User: A tryptophan on one strand of the target, a bacterial UPF0102 protein called ACD_51C00075G0001, sits at the site where an 87-residue minibinder is modelled.

The target sequence is: MTNQGENMARDFLLSKGYEILAMNFRAGQMGEVDIVCRDGDEVVFVEVKMRSGNDFGEPEEAVGLRKLAKIRRVAEIYLSQNRLEKSLWRIDVIAIKNNEIEHITID

The starting binder is: RRLLRIFLRALDAGEADAESAEEVIDILEHQYRRRAREEDDDDDRRARRRFRARALEAFRKLARGLREDEDSAEFREAREDLRELVQ

In silico complex, binder last:
């Protein structure tokens, strides 16, 4: 985990006009989501993935099934705690390699 | 497409379970509801809606099979449907 990558992702999202709602939201022992933000009327749960030149053995996908399921459960808790249960929401990934950012929606 | 590929890969690796499938169904339903609200009415819209309906149905069958019987014809057919959808 590195705050530098998360700060880069936060600044990138801000530059796109998103509103940051939370950083490193933790739902007890159920897990953590790196960034929660708002894109218009939609709540966006963001996973930040830092890649190095020596990463190997990782799946080609930026986020696996277990991580998605965990993010979904944490998102449910966040939405409930903030009275956003009826809001639209989605999951995005920001992948950073060599200071280059790829912003992916899990669609 | 990405969510479908992620799930199919986990299923093929023997790493999918019913609980994870249910969480993915929730993600898909939100994604598809969001997109349905934003789309223009054209011929491609109808194809996208059919695709989404097929995907949700396949996922529901897969979640059921993961809970109950992975050897069922329903599960095998749903798995094959998912493979076709990600092509």
């Amino acid at each position: 985990m590195t705050n530098q990558g998360e700060n880069m992702a936060r600044d990138f999202l801000l530059s796109k006009g998103y509103e940051i709602l939370a950083m490193n939201f933790r739902a007890g022992q159920m897990g953590e989501v790196d960034i929660v933000c708002r894109d218009g009327d939609e709540v966006v749960f963001v996973e930040v993935k830092m890649r190095s030149g020596n990463d190997f053995g990782e799946p080609e996908e930026a986020v696996g099934l277990r991580k998605l399921a965990k993010i979904r459960r944490v998102a449910e808790i966040y939405l409930s705690q903030n009275r956003l249960e009826k809001s639209l929401w989605r999951i995005d990934v920001i992948a950073i390699k060599n200071n280059e950012i790829e912003h992916i929606t899990i669609d | 497409r990405r969510l479908l590929r992620i799930f199919l890969r986990a299923l093929d690796a023997g790493e999918a379970d019913a609980e994870s499938a249910e969480e993915v169904i929730d993600i898909l339903e939100h994604q598809y509801r969001r997109r349905a609200r934003e789309e223009d009415d054209d011929d491609d819209r109808r194809a996208r809606r059919r695709f989404r309906a097929r995907a949700l149905e396949a996922f529901r069958k897969l979640a059921r099979g993961l809970r109950e019987d992975e050897d069922s014809a329903e599960f095998r057919e749903a798995r094959e449907d998912l493979r076709e959808l990600v092509q």

How do they meet?

Reply: That tryptophan is the target's Trp89, and the binder's second helix lies against it and the helical Arg72 and Arg73. The binder's first helix covers target Leu65, while its N-terminus pairs with the target's C-terminal Asp107. Every structure and outcome here is computed, so the verdicts come from prediction rather than measurement.

User: What do R9K and H30W do together?

Reply: This design ranks far lower than the start. Binder Arg9 originally touches target Glu61, and binder His30 rests against Trp89 and hydrogen-bonds to it. After the edits, the binder cannot be placed reliably. A bulky tryptophan may not fit where histidine does, but either edit could be responsible.

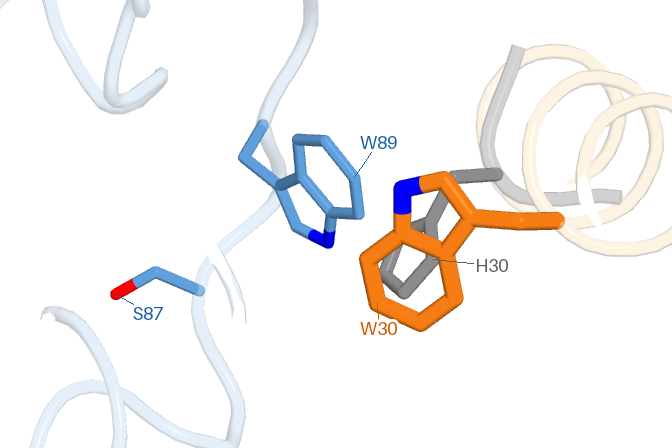
H30W beside target Ser87 and Trp89, with the old side chain gray, the new one orange and target residues blue. These views use one predicted model apiece and draw its polar contacts as dashes; the description keeps to bonds found in a majority of the models.

User: What about R5N with I27V?

Reply: The pair is predicted to diminish binding. Binder Arg5 has no consistent partner, whereas Ile27, on the second helix, nestles against target Arg72, Trp89 and Ile91. The new arrangement is uncertain. Valine may underfill that space, though R5N could also contribute.

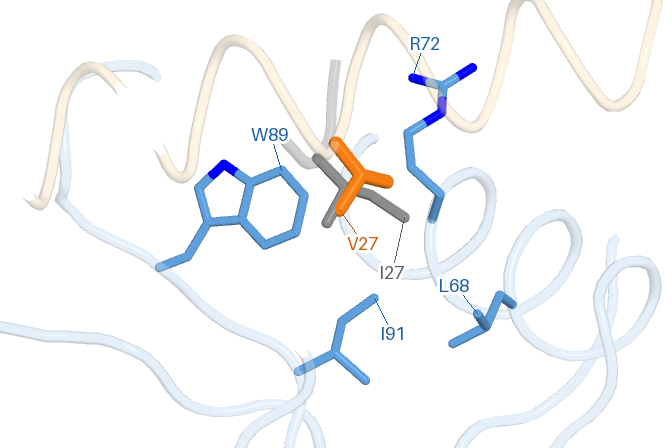
I27V with target Leu68, Arg72, Trp89 and Ile91.

User: And I6V alone?

Reply: It is predicted to destabilize the complex severely. From the first helix, binder Ile6 fits among target Gly64, Leu65, Leu68 and Ile106. With valine, no dependable binding position emerges. Only a methyl group is removed, which suggests that this hydrophobic patch needs isoleucine's full reach.

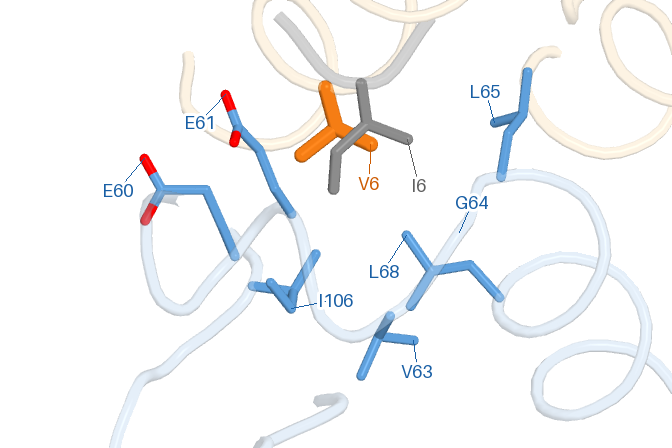
I6V among target Glu60, Glu61, Val63, Gly64, Leu65, Leu68 and Ile106.

User: How does I6K fare with E23D?

Reply: It ranks far lower, and its placement is unresolved. Lysine brings a charge to the nonpolar patch that Ile6 fills. Aspartate shortens binder Glu23, which lies along target Ala69, Arg72 and Arg73 and forms a salt bridge with Arg73. Both edits plausibly cost something.

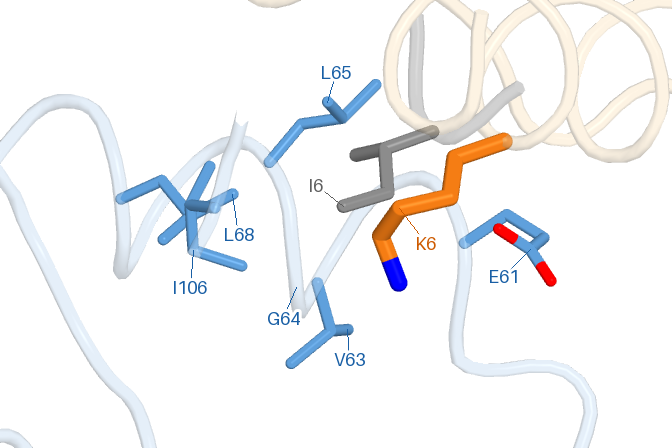
I6K among target Glu61, Val63, Gly64, Leu65, Leu68 and Ile106.

User: What happens with R1E and I6T?

Reply: Predicted binding diminishes sharply. Binder Arg1 starts with a backbone hydrogen bond to target Asp107, but the new contacts cannot be trusted. Glutamate may repel that aspartate, and threonine is smaller and more polar than Ile6. The edits are not separated, although the result fits a need for hydrophobic bulk at position 6.

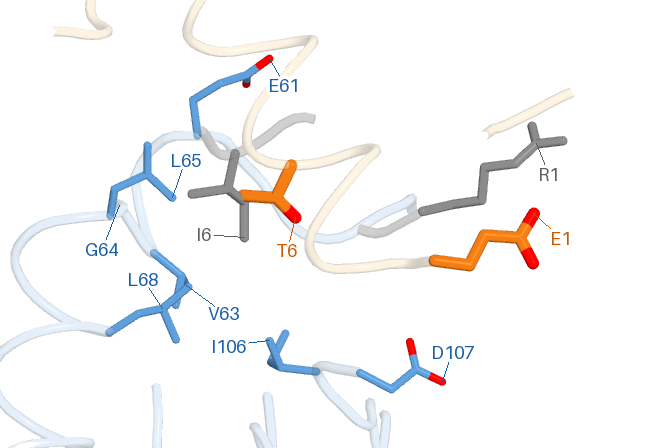
I6T and R1E with target Glu61, Val63, Gly64, Leu65, Leu68, Ile106 and Asp107.

User: What does R37D do?

Reply: The design ranks lower, so the start remains the current lead. Binder Arg37, on the second helix, leans on target Leu88, while aspartate finds no lasting partner. Binder Arg2 gains a salt bridge to Glu60, but Ile27 loses Trp89. Arginine's long stem probably covers the leucine in a way that a short acid cannot.

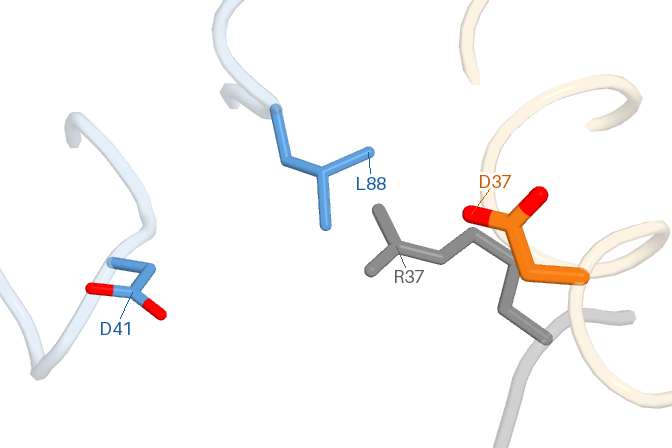
R37D near target Asp41 and Leu88.

User: How about Q31N with E38R?

Reply: Together they are predicted to boost binding, and this design becomes the current lead. Binder Asn31 keeps glutamine's hydrogen bond to the backbone of target Ile106. Glu38 has no regular partner, but Arg38 forms salt bridges with target Asp41 and Glu42. Binder Arg2 also pairs with Glu60, and Arg34 reaches Arg90 and the Trp89 backbone. Matching the acidic patch is an appealing explanation, though neither edit is tested alone.

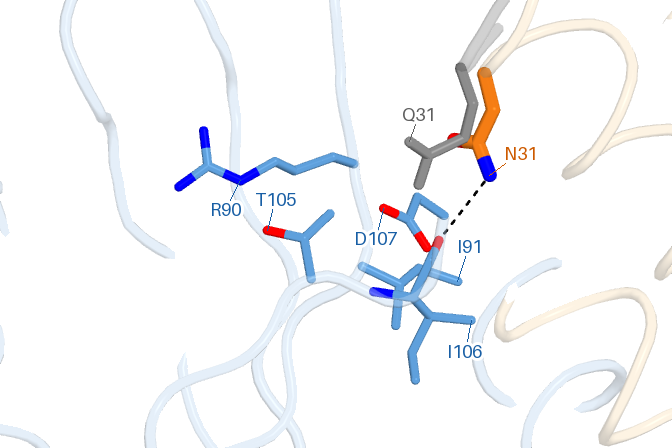
Q31N with target Arg90, Ile91, Thr105, Ile106 and Asp107.

User: What does S20T do to that lead?

Reply: It is predicted to destabilize the complex. Binder Ser20, early in the second helix, touches target Leu65 and Arg66, and threonine keeps only Leu65. Binder Ile6 gains contact with Leu65, but Val24 loses it and Glu23 leaves Arg72. The added branch may disturb how the helices sit together.

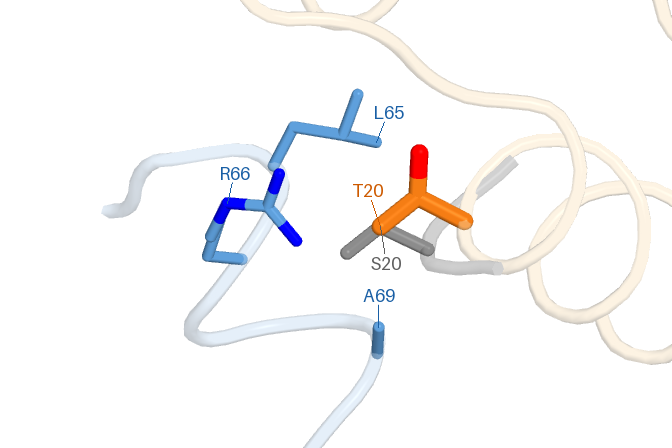
S20T beside target Leu65, Arg66 and Ala69.

User: And A16D with I27T?

Reply: That design ranks far below the current lead, and the binder shifts. In the binder's loop, Ala16 grazes target Leu65, while Asp16 only brushes Arg66. Thr27 trades isoleucine's packing against Leu68, Arg72 and Ile91 for a hydrogen bond to Arg72 and contact with Trp89. Binder Ile6 also loses Leu68. Lost hydrophobic bulk would fit both replacements of Ile27, but each comes with another edit.

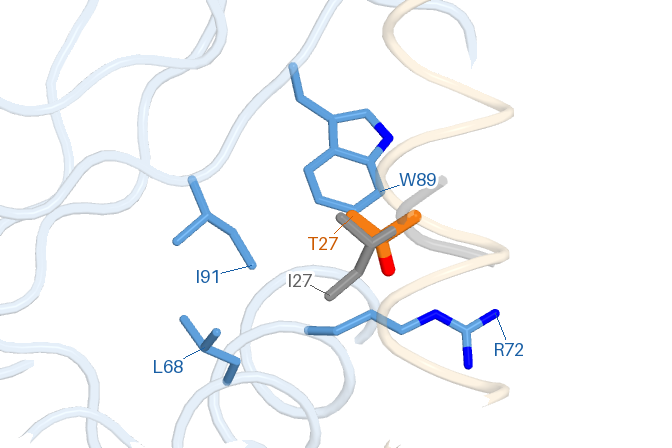
I27T with target Leu68, Arg72, Trp89 and Ile91.

User: What comes of E15W?

Reply: A large drop in binding is predicted. Binder Glu15, in the same loop, hydrogen-bonds through its backbone to target Arg66, whereas tryptophan makes no sustained contact. Further along, binder Glu23 loses Arg73, Val24 loses Leu65 and Ile27 loses Ile91. Changing the loop may unsettle the helix that follows it.

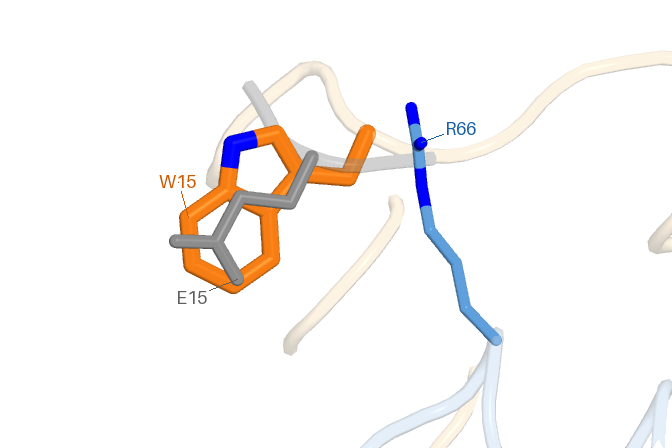
E15W near target Arg66.

User: What about E23D by itself?

Reply: It ranks lower. Binder Asp23 keeps Ala69 and the salt bridge to target Arg73, but loses glutamate's packing along Arg72 and Arg73. Binder Val24 also leaves Leu65. Since the charge is unchanged, length seems to matter here.

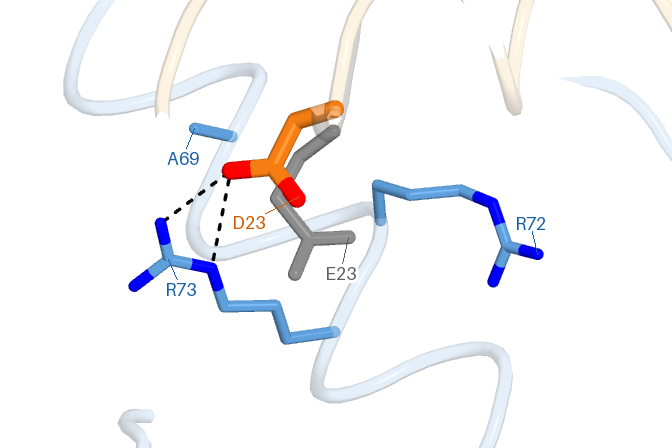
E23D facing target Ala69, Arg72 and Arg73.

User: How does F7M turn out?

Reply: The edit is predicted to stabilize the complex and joins the current lead. On the binder's first helix, both phenylalanine and methionine touch target Leu65. Binder Leu3 gains contact with Asp107 and His30 with Leu88, while Arg34 loses its hydrogen bond to the Trp89 backbone. Flexible methionine may settle around the leucine more easily, but the contacts give no clear reason.

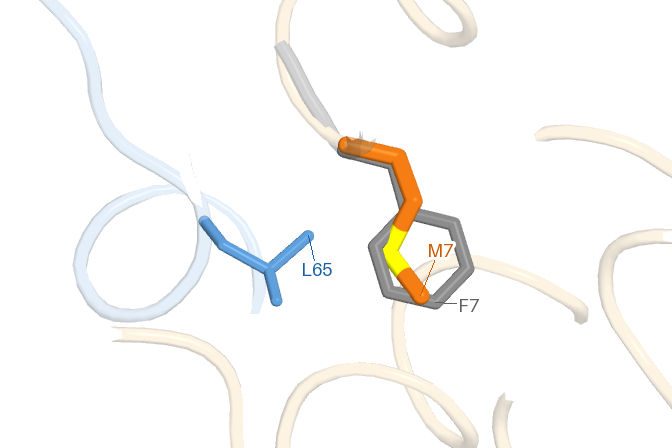
F7M against target Leu65.

User: What of S20N with R34F?

Reply: This design is predicted to diminish binding. Binder Asn20 keeps target Leu65, exchanges Arg66 for Ala69 and hydrogen-bonds to Arg73, while binder Glu15 and Asp17 lose their links to Arg66. Phe34 retains Leu88 but gives up Arg90 and arginine's salt bridge to Glu42. Those losses may outweigh the removal of a like charge near Arg90, though the edits cannot be judged separately.

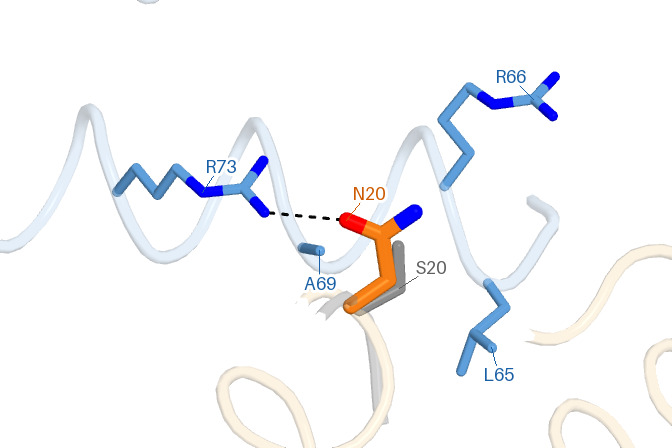
S20N with target Leu65, Arg66, Ala69 and Arg73.

User: And S20T, now that Met7 is present?

Reply: Again it ranks lower. This time binder Thr20 keeps target Leu65 and Arg66 and adds Ala69, but binder Leu3 loses its packing against Asp107 and Ile27 leaves Trp89. A larger residue here may nudge the binder out of its fit elsewhere, whatever it gains locally.

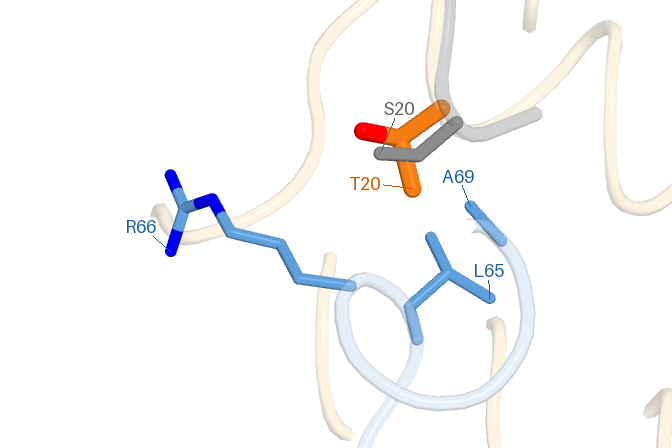
S20T in the Met7 binder, beside target Leu65, Arg66 and Ala69.

User: What does D26A do?

Reply: Predicted binding is essentially unchanged, and the edit is not kept. Position 26, on the binder's second helix, touches target Arg72 as either aspartate or alanine. Binder Glu23 picks up a salt bridge to that arginine, which may make the acid at 26 dispensable.

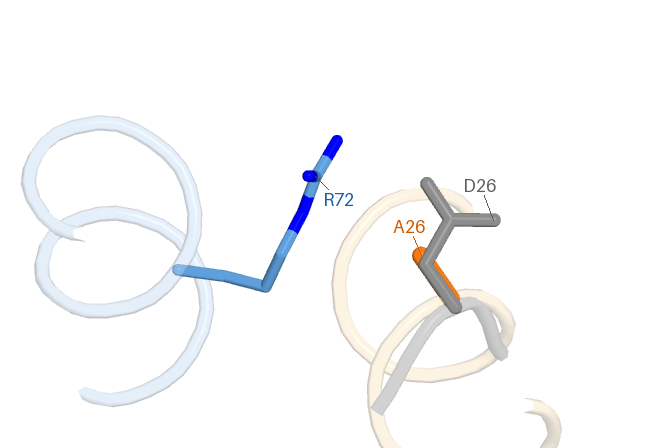
D26A beside target Arg72.

User: What about R1M?

Reply: It ranks higher and is carried into the current lead. By this stage binder Arg1 only skims target Asp107, whereas Met1 makes a backbone-to-backbone hydrogen bond with it. Methionine may let the terminus sit better. However, that bond also appears with D26A without any gain, so it is at most a partial explanation.

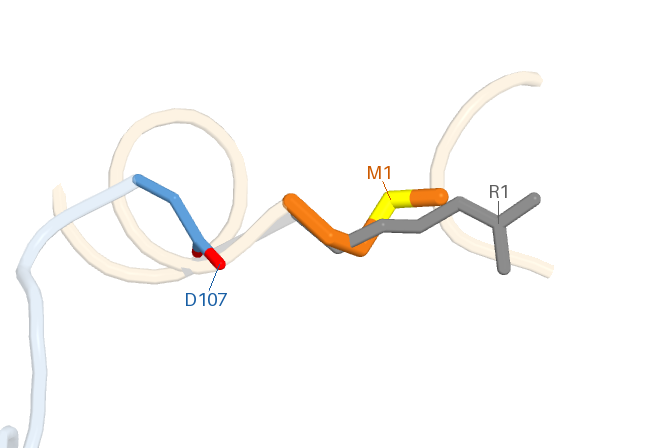
R1M at target Asp107.

User: And L3Y?

Reply: The design ranks about level with the current lead, so Leu3 stays. Binder Tyr3 keeps leucine's contacts with target Ile106 and Asp107 and reaches Leu68, but drops the backbone hydrogen bond to Asp107. Binder Val24 gains Leu68 and Asp26 forms a salt bridge with Arg72, while Ile6 and Asn31 both lose Ile106. The gains and losses appear to cancel.

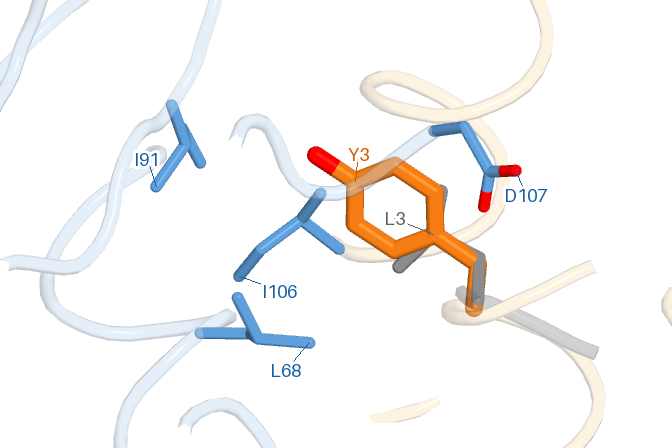
L3Y among target Leu68, Ile91, Ile106 and Asp107.

User: Which design is best overall?

Reply: The one carrying R1M, F7M, Q31N and E38R. It ranks far higher than the start, and its interface is predicted with confidence.

Its sequence is: MRLLRIMLRALDAGEADAESAEEVIDILEHNYRRRARREDDDDDRRARRRFRARALEAFRKLARGLREDEDSAEFREAREDLRELVQ

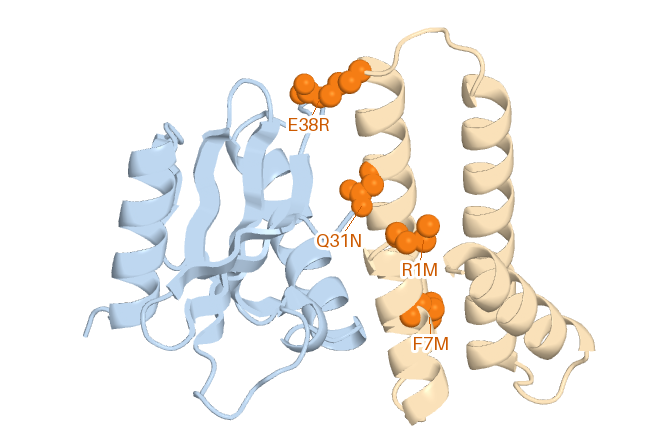
The whole final complex, with the target pale blue, the binder pale orange and side chains that differ from the start as orange spheres.

User: So what does this target want from a binder?

Reply: The predictions favor a hydrophobic center over target Leu65, Leu68, Ile91 and Ile106. Binder Ile6 is the clearest requirement, with Ile27 probably similar and methionine preferred to phenylalanine at 7. His30 lies against target Trp89, and Asn31 bonds to the Ile106 backbone. At the N-terminus, Met1, Arg2 and Leu3 hold target Asp107 through their backbones.

Around that center, the favored design matches charges with long side chains. Binder Glu23 faces target Arg72 and Arg73, Arg34 and Arg38 serve the acidic Asp41 and Glu42 patch, and Arg37 covers Leu88. Position 20 does best as a small serine, while 26 tolerates alanine and 3 tolerates tyrosine.

The predictions argue against smaller or polar residues at 6 and probably 27, larger ones at 20, aspartate at 23 or 37, and tryptophan in place of the loop's Glu15.